# Shaping an antibody Fv against a single-stranded DNA-binding protein

The target, a single-stranded DNA-binding protein or one domain of it: MITLKGTVSHLKVLKLSNSPLVYFQLDNQHCLIAKHSLNFLADVENGMQVIVGGQFNSRNQFVAAKYAVLGKTRIMIDMENFQQSHSIS

The starting antibody Fv: VH: EVQLVQSGAEVKKPGESLKISCKGSGYDLTRSLAGWVRQMPGKGLEWMGDIFLLKSLTTYSEKFKVQVTISADKSISTAYLQWSSLKASDTAMYYCARRLFSAFDPSLHGYEYWGQGTLVTVSS VL: DIVMTQTPLSLSVTPGQPASISCRSSQSLLDSDGDNLLHWYLQKPGQSPQLLIYKASNRASGVPDRFSGSGSGTDFTLKISRVEAEDVGVYYCSQSLETPKTFGQGTKVEIK

Modelled complex:
Amino acid sequence: MITLKGTVSHLKVLKLSNSPLVYFQLDNQHCLIAKHSLNFLADVENGMQVIVGGQFNSRNQFVAAKYAVLGKTRIMIDMENFQQSHSIS
Amino acid sequence: EVQLVQSGAEVKKPGESLKISCKGSGYDLTRSLAGWVRQMPGKGLEWMGDIFLLKSLTTYSEKFKVQVTISADKSISTAYLQWSSLKASDTAMYYCARRLFSAFDPSLHGYEYWGQGTLVTVSS
Amino acid sequence: DIVMTQTPLSLSVTPGQPASISCRSSQSLLDSDGDNLLHWYLQKPGQSPQLLIYKASNRASGVPDRFSGSGSGTDFTLKISRVEAEDVGVYYCSQSLETPKTFGQGTKVEIK
Repeated sequence: MITLKGTVSHLKVLKLSNSPLVYFQLDNQHCLIAKHSLNFLADVENGMQVIVGGQFNSRNQFVAAKYAVLGKTRIMIDMENFQQSHSIS
Repeated sequence: EVQLVQSGAEVKKPGESLKISCKGSGYDLTRSLAGWVRQMPGKGLEWMGDIFLLKSLTTYSEKFKVQVTISADKSISTAYLQWSSLKASDTAMYYCARRLFSAFDPSLHGYEYWGQGTLVTVSS
Repeated sequence: DIVMTQTPLSLSVTPGQPASISCRSSQSLLDSDGDNLLHWYLQKPGQSPQLLIYKASNRASGVPDRFSGSGSGTDFTLKISRVEAEDVGVYYCSQSLETPKTFGQGTKVEIK
């Protein structure tokens, strides 16, 4: 398993399903993710830095099987904002 | 606390259109997956499709793909199920359900929250 | 489509006794992380389904510890260590590995 780090851009859904095929660039590297890709779409936006784990396919695209956001994800930010604006209930 | 409230029961005739709704409240539910599940009288559960509210991305069971339209209004955390022309065989209970996304566990979960159901009766 | 087969389809239990429900899938439900994308729901009479167990063995929030799930791959079991009157209803297994998501036929549990 190879890891890559970079800034996400050009996020796009290529094929709809319960685990969509998603395209993005990590700096200038073309990447694909299908595993946990709905969470990826909920968690990651263009401009975020991420580390991805996976391998290259025969077309020299990086197929990610894992991801981690450097810093807080969108889900984490939204949960913190909700908790800040409401008493713990 | 997350709550899903569905629109009320419907009595319709064949050929009529219908749009039923499922409104979520609680946390920010635009980052949730909403599903529709059919239960015909005396039968089990059937998955109809999902919608990711934030991106309006829909996935359909092939059985239902041409029969219904699933849509959402993310500004009010509401998912919809609609028919352009109802048939008597559409008589069923329709549940909406939601899976929330987790920052800590990205694997697919079951539906954590369910609406109360909307009974649709289609009779001539 | 992944076919989910439950046995038995009906189960009559004396209160306080254990119950066991089997679910078999037509193909493995293991994902590449080793998670079993198999879930259990209970639909009590006149109510909506509720999540009991997710990913084969994890109890959902608020579910009593008398409910447990086990199994991997194609064979899964839901156990109720001591059945109570409130446990009556129809139990469904479901998979979320592939589209379309599918449910078992249901197992009706009642008190005798």

Numbering is sequential along each chain. Antibody residues are marked heavy or light, and all others belong to the target. Every structure and outcome here is computed rather than measured, so real binding may differ.

The site centres on a helical stretch from Ser37 to Asp43, flanked by loops bearing Val13 to Asn18 and Lys35 to His36, and by helical residues from Arg74 to His86. In the starting model, heavy Phe52 and heavy Phe101 cover Leu38 and Ala42, while heavy Arg31 pairs with Glu45 and Asp78. The light chain reaches Asn18, Lys35 and His36.

Each round mutates the incumbent, the best design so far, and only mutations that improve on it are carried forward.

## The central helix and its charged borders

Round 1 changes heavy Asp28 to Phe and heavy Phe101 to Tyr, and the variant is predicted to bind worse. Heavy Asp28 lies near the like-charged Asp78, while heavy Phe101 rests against Leu38, Asn39 and Ala42. A hydroxyl added at this partly nonpolar patch may cost more than removing the repulsion saves, but the model cannot place the variant reliably, and either mutation could be responsible.

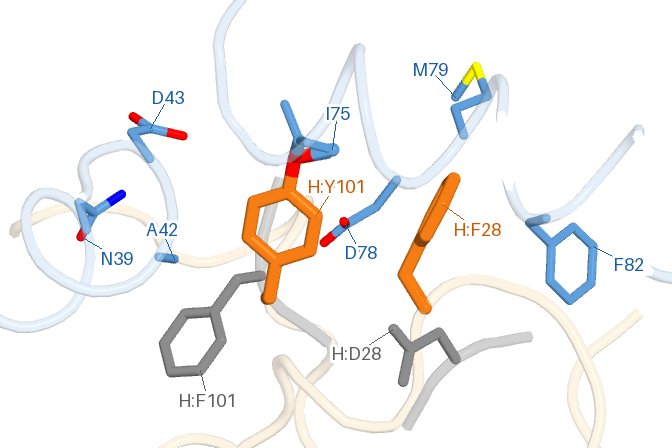
Heavy Phe101 to Tyr and heavy Asp28 to Phe near Asn39, Ala42, Asp78 and Phe82, with old side chains gray, new ones orange and target residues blue. Here and below, any dashes link polar atoms that lie close in one sampled model; the discussion ignores those that don't recur across predictions.

In round 2, heavy Ser107 to Thr with light Asp33 to Gln gives a predicted loss. Heavy Ser107 only grazes His36, whereas light Asp33 hydrogen bonds to it and forms a salt bridge with Lys35. Neutral glutamine cannot keep that charge pairing, a plausible cost, although the variant's position is too uncertain to confirm it.

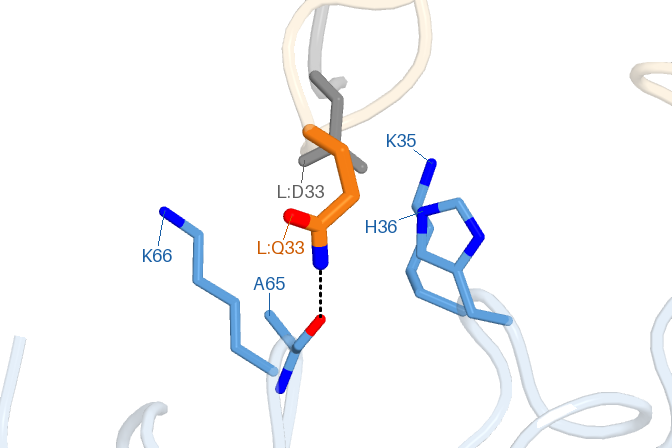
Light Asp33 to Gln beside Lys35 and His36.

Round 3 combines heavy Phe101 to Asn with light Ser32 to Ala, producing a poorer predicted binder. No dependable complex emerges, so the explanation rests on the old contacts. Asparagine offers Leu38 and Ala42 much less nonpolar surface than a phenyl ring, and alanine lacks the hydroxyl with which light Ser32 bonds to Lys35.

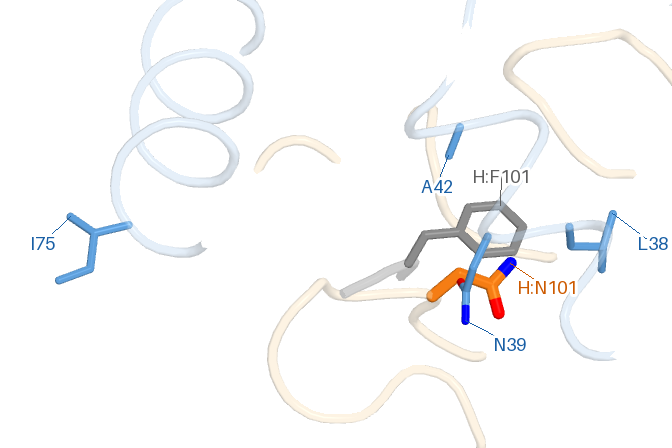
Heavy Phe101 to Asn with Leu38, Asn39, Ala42 and Ile75.

With heavy Arg31 to Val and heavy Pro106 to Asp, the round 4 variant is less likely to bind, by the model. Valine cannot reproduce the arginine's salt bridges to Glu45 and Asp78 or its hydrogen bond to the Ala42 backbone. Heavy Pro106 sits against His36 and Asn39, but what aspartate does there is unclear because the variant finds no convincing fit.

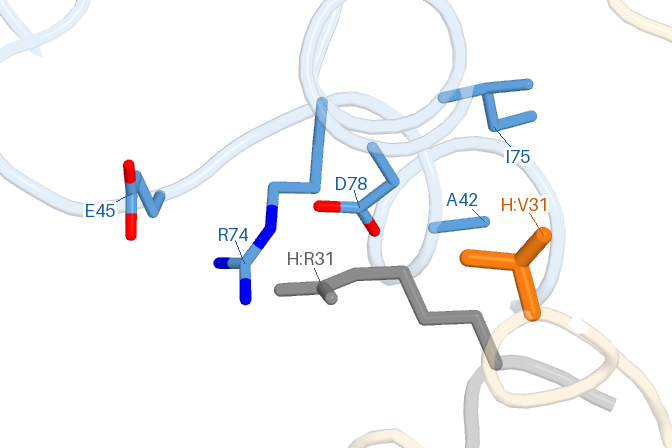
Heavy Arg31 to Val among Ala42, Glu45, Arg74 and Asp78.

Round 5 changes heavy Arg31 to Lys and light Asp33 to Lys, and the predicted loss is large. The heavy mutation keeps the charge but gives up arginine's broad hydrogen-bonding group. The light mutation reverses a charge beside Lys35, probably turning attraction into repulsion. The new contacts cannot be assigned, and the starting design remains the incumbent.

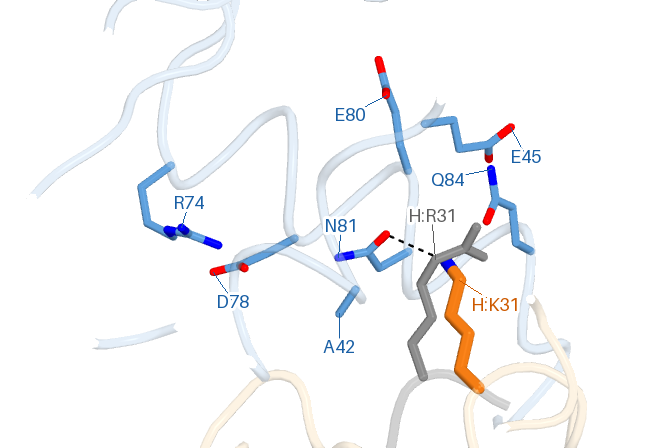
Heavy Arg31 to Lys with Ala42, Glu45, Arg74 and Asp78.

## Around Asn18 and Asp43

Round 6 makes a single mutation, light Ser96 to Asp, and the design is predicted to bind better. The serine bonds to Asn18 through its backbone, whereas aspartate uses its side chain, a good acceptor for an amide hydrogen. The antibody also shifts. Heavy Arg31 leaves Glu45 and the Ala42 backbone for a salt bridge with Asp43, heavy Leu54 meets Ala42, heavy Lys55 bonds to the Leu41 backbone, and heavy Asp28 moves clear of Asp78. The gain may therefore be spread across the interface. Light Asp96 joins the incumbent.

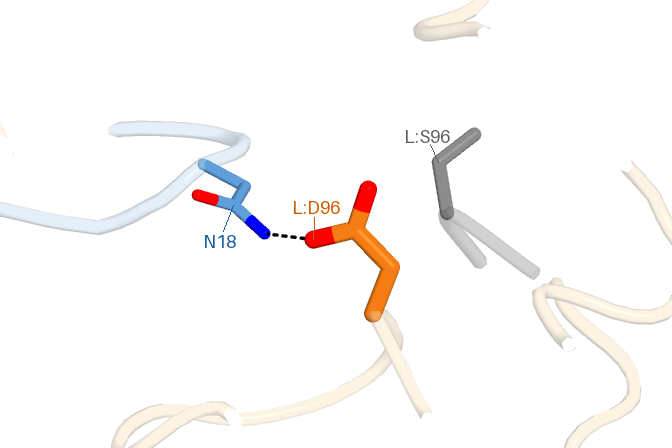
Light Ser96 to Asp beside Asn18.

Heavy Leu53 to Pro, in round 7, leaves predicted binding about the same. Neither residue makes a lasting contact with the target, and the loop apparently tolerates proline's restricted backbone. The leucine stays.

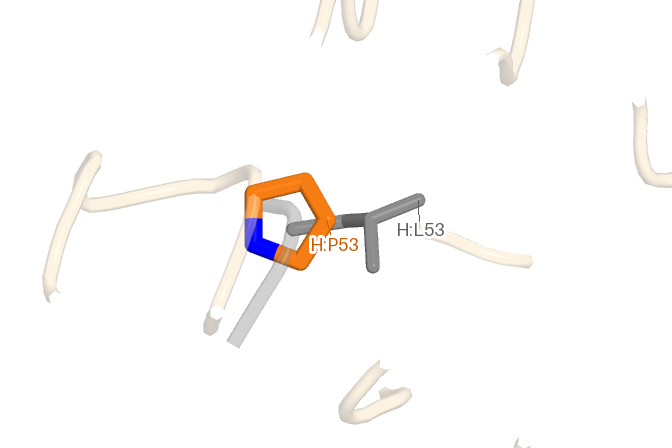
Heavy Leu53 to Pro, with no target residue near enough to draw.

Round 8 pairs heavy Ala103 to Lys with light Thr99 to Phe, and the model finds no clear difference. Heavy position 103 trades contact with Arg74 for a salt bridge to Asp43. Light Phe99 leans on Ser17, which the threonine only brushes, and the antibody shifts. New contacts need not bring a net benefit, perhaps because pairing charges also means stripping water from them. Neither mutation is kept.

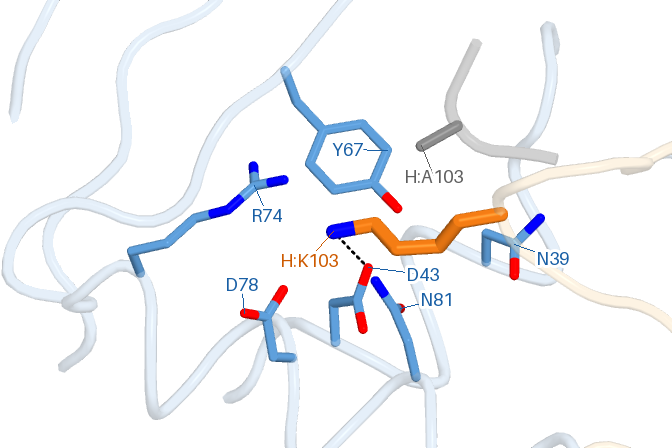
Heavy Ala103 to Lys with Asn39, Asp43, Arg74 and Asp78.

## The heavy chain along the helices

In round 9, heavy Pro106 to Asp with heavy Leu108 to Ser yields a predicted gain. Where the proline touches only His36, aspartate hydrogen bonds to it and also lies against Leu38 and Asn39. The backbone of heavy Ala103 gains a bond to Asn39, while heavy Ser108 gives up the leucine's contacts with Asn18 and Leu38. The smaller serine may make room for the aspartate, though their effects are not separated. Both are carried forward. Heavy Asp106 also appears in round 4, so that loss may owe more to removing heavy Arg31.

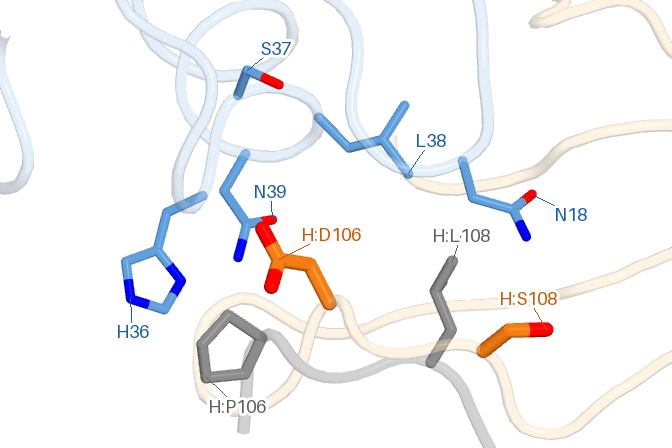
Heavy Pro106 to Asp and heavy Leu108 to Ser with Asn18, His36, Leu38 and Asn39.

Round 10 changes heavy Thr30 to Trp and heavy Asp106 to Gln, making a poorer predicted binder. Tryptophan exchanges the threonine's contact with Asn81 for a broad patch of Ile75, Asp78, Met79 and Phe82. Glutamine bonds to His36 and Asn39 but no longer touches Leu38. The antibody shifts, and heavy Ala103 loses its backbone bond to Asn39, suggesting that the larger side chains disturb the central fit.

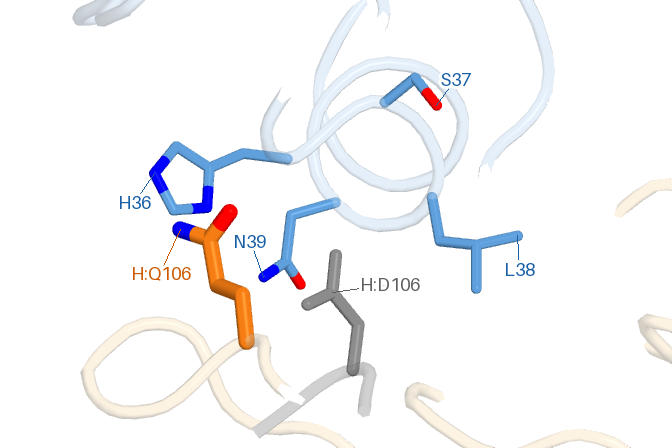
Heavy Asp106 to Gln beside His36, Ser37, Leu38 and Asn39.

Heavy Arg31 to His and heavy Phe52 to Glu make the round 11 variant far less likely to bind, by the model. In the incumbent, the arginine bonds to Asn39 and bridges Asp43 and Asp78, while the phenylalanine covers Leu38 and Leu41. Histidine is shorter and mostly neutral, and glutamate would bring a charge onto a hydrophobic patch. Both could hurt, but no trustworthy structure of the variant complex is available to show how.

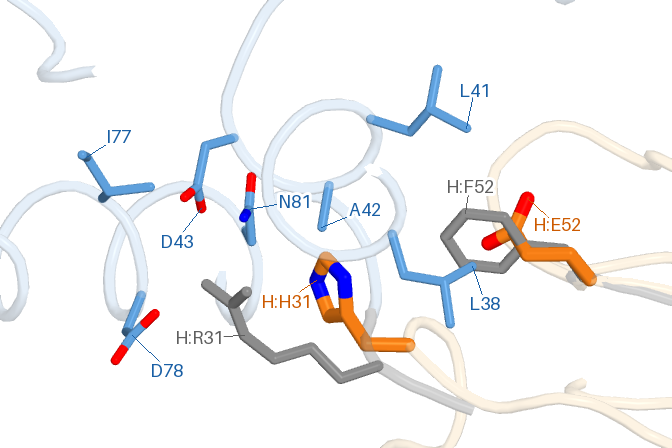
Heavy Arg31 to His and heavy Phe52 to Glu, laid onto the earlier design's pose, with Leu38, Leu41, Asp43 and Asp78.

## The light chain and the target's loops

Round 12 changes heavy Leu54 to Ser and light Lys101 to Tyr, and the result is a better predicted binder. The lysine scarcely reaches Asn18, but tyrosine hydrogen bonds to both its side chain and its backbone, as suits a hydroxyl that can donate and accept. Heavy Ser108 also settles against Asn18. These additions plausibly outweigh the lost contact of heavy Leu54 with Ala42 and the lost bond from heavy Asp106 to His36. Both mutations enter the incumbent.

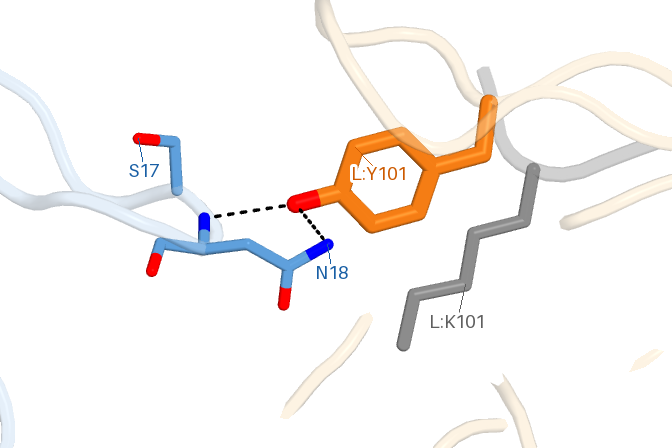
Light Lys101 to Tyr beside Ser17 and Asn18.

In round 13, heavy Ser102 to Gly with light Asp33 to Phe is predicted to bind worse. Glycine preserves the backbone bond to Asn39, and phenylalanine lies against Lys35, which light Asp33 only skims in this incumbent. The heavy chain even gains contacts with Leu16 and Arg74, so the contacts do not explain the loss. A more flexible loop or the missing negative charge near Lys35 might.

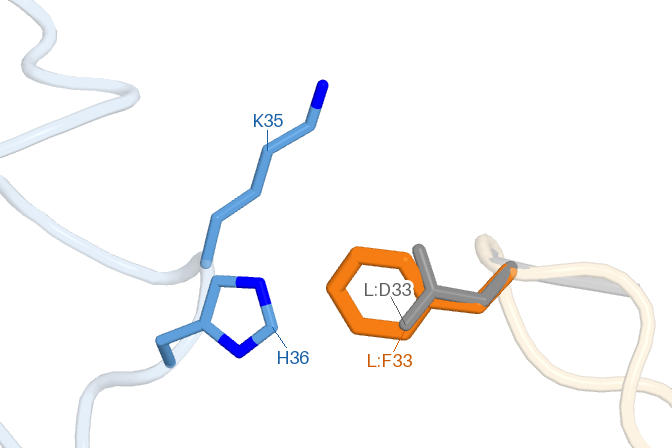
Light Asp33 to Phe near Lys35 and His36, with the old binder laid onto the new pose.

Round 14 brings heavy Asp105 to His and light Asp96 to Asn, and a large predicted loss follows. Heavy position 105 loses its faint contact with Asn39. Light Asn96 retains the backbone bond to Asn18 but loses the aspartate's side-chain bond and close fit. Despite new contacts with Leu16 and Ala42, the heavy chain also gives up some with His36, Leu38 and Asn39. An amide seems a poor substitute for the carboxylate at Asn18, although the histidine may share the blame.

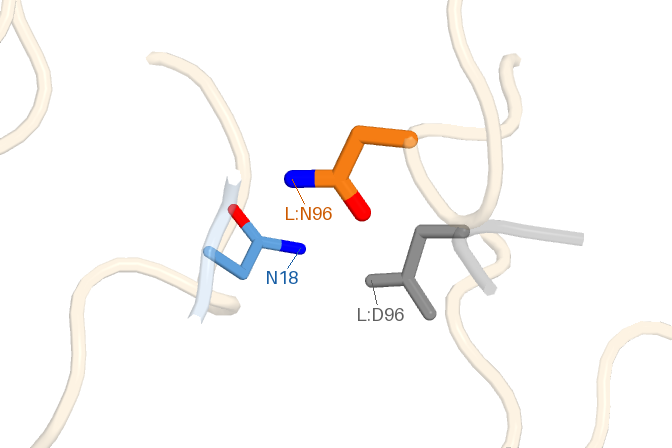
Light Asp96 to Asn beside Asn18.

## The rim near Asn81 and Ser85

With heavy Leu29 to Ile and heavy Leu53 to Pro, the round 15 design is more likely to bind, by the model. Isoleucine reaches Ser85, where leucine has no stable contact, and the proline stays off the target. Nearby, heavy Phe52 gains Leu16, and heavy Lys55 rests on Leu41 and bonds to the Val44 backbone, while heavy Leu33 leaves Leu38. Since the proline alone is neutral in round 7, the gain may come from isoleucine or from the pair in this newer background. Both are kept.

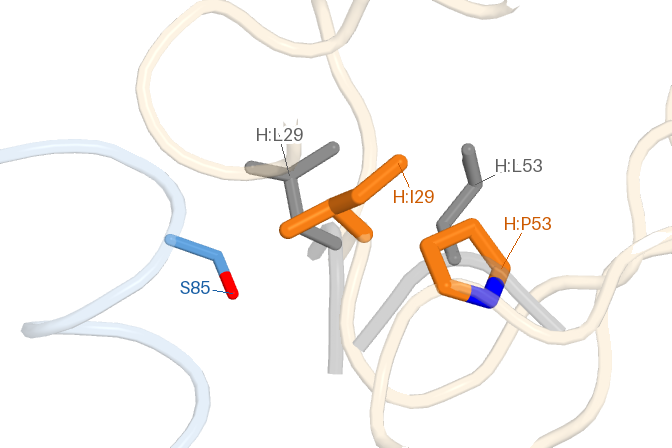
Heavy Leu29 to Ile and heavy Leu53 to Pro, shown with Ser85 and with the old binder laid onto the new pose.

Round 16 changes heavy Asp28 to Ser, and predicted binding is essentially unchanged. Serine loses the aspartate's contact with Asn81, which suggests that this peripheral contact contributes little. The incumbent stands.

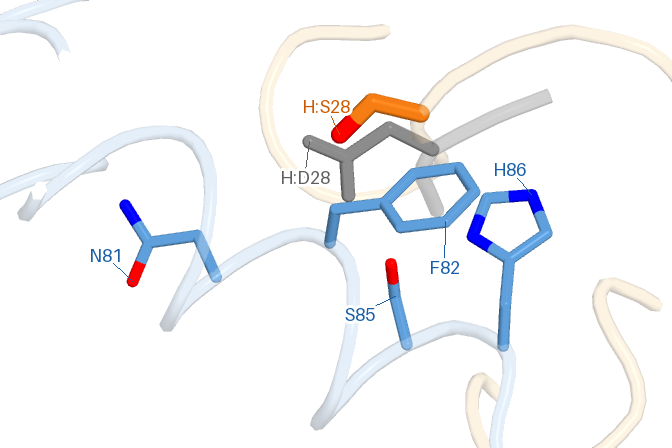
Heavy Asp28 to Ser with Asn81, Phe82, Ser85 and His86.

## The whole interface

The best design overall comes from round 15: VH: EVQLVQSGAEVKKPGESLKISCKGSGYDITRSLAGWVRQMPGKGLEWMGDIFPSKSLTTYSEKFKVQVTISADKSISTAYLQWSSLKASDTAMYYCARRLFSAFDDSSHGYEYWGQGTLVTVSS VL: DIVMTQTPLSLSVTPGQPASISCRSSQSLLDSDGDNLLHWYLQKPGQSPQLLIYKASNRASGVPDRFSGSGSGTDFTLKISRVEAEDVGVYYCSQDLETPYTFGQGTKVEIK

It is predicted to bind far better than the starting Fv, and the model is confident of its interface. The heavy chain carries Leu29 to Ile, Leu53 to Pro, Leu54 to Ser, Pro106 to Asp and Leu108 to Ser. The light chain carries Ser96 to Asp and Lys101 to Tyr.

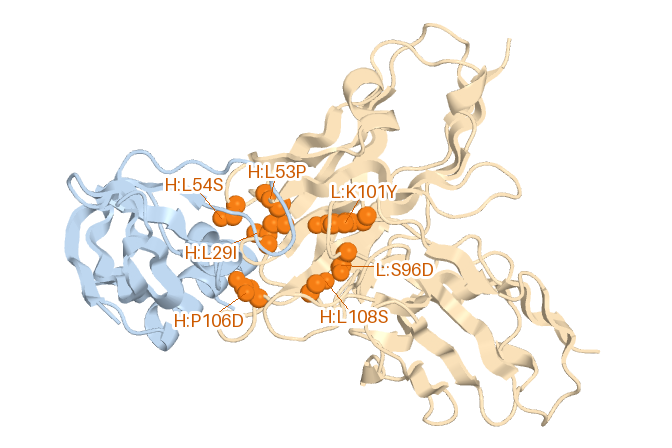
The final complex, with the target pale blue, the binder pale orange and side chains that differ from the start as orange spheres.

The predictions favor a hydrophobic core surrounded by well-matched polar groups. Phenylalanines at heavy positions 52 and 101 together cover Leu16, Leu38, Leu41 and Ala42. Arginine at heavy 31 spans Asp43 and Asp78 and bonds to Asn39, as do the backbones of heavy Ser102 and heavy Ala103. Aspartate at heavy 106 bonds to the backbone of Leu38 and Asn39, a natural role for a short carboxylate near the start of a helix. On the light chain, the model prefers aspartate at 96 and tyrosine at 101 to hold Asn18, and aspartate at 33 opposite Lys35.

The predictions disfavor making the core phenylalanines more polar, replacing heavy Arg31, or removing the negative charge at light 33, light 96 or heavy 106, although each warning comes from paired mutations. Heavy positions 28 and 53 appear more forgiving. Added bulk is no sure route to a predicted gain, and the favored designs keep their hydrogen bonds to Asn18 and Asn39.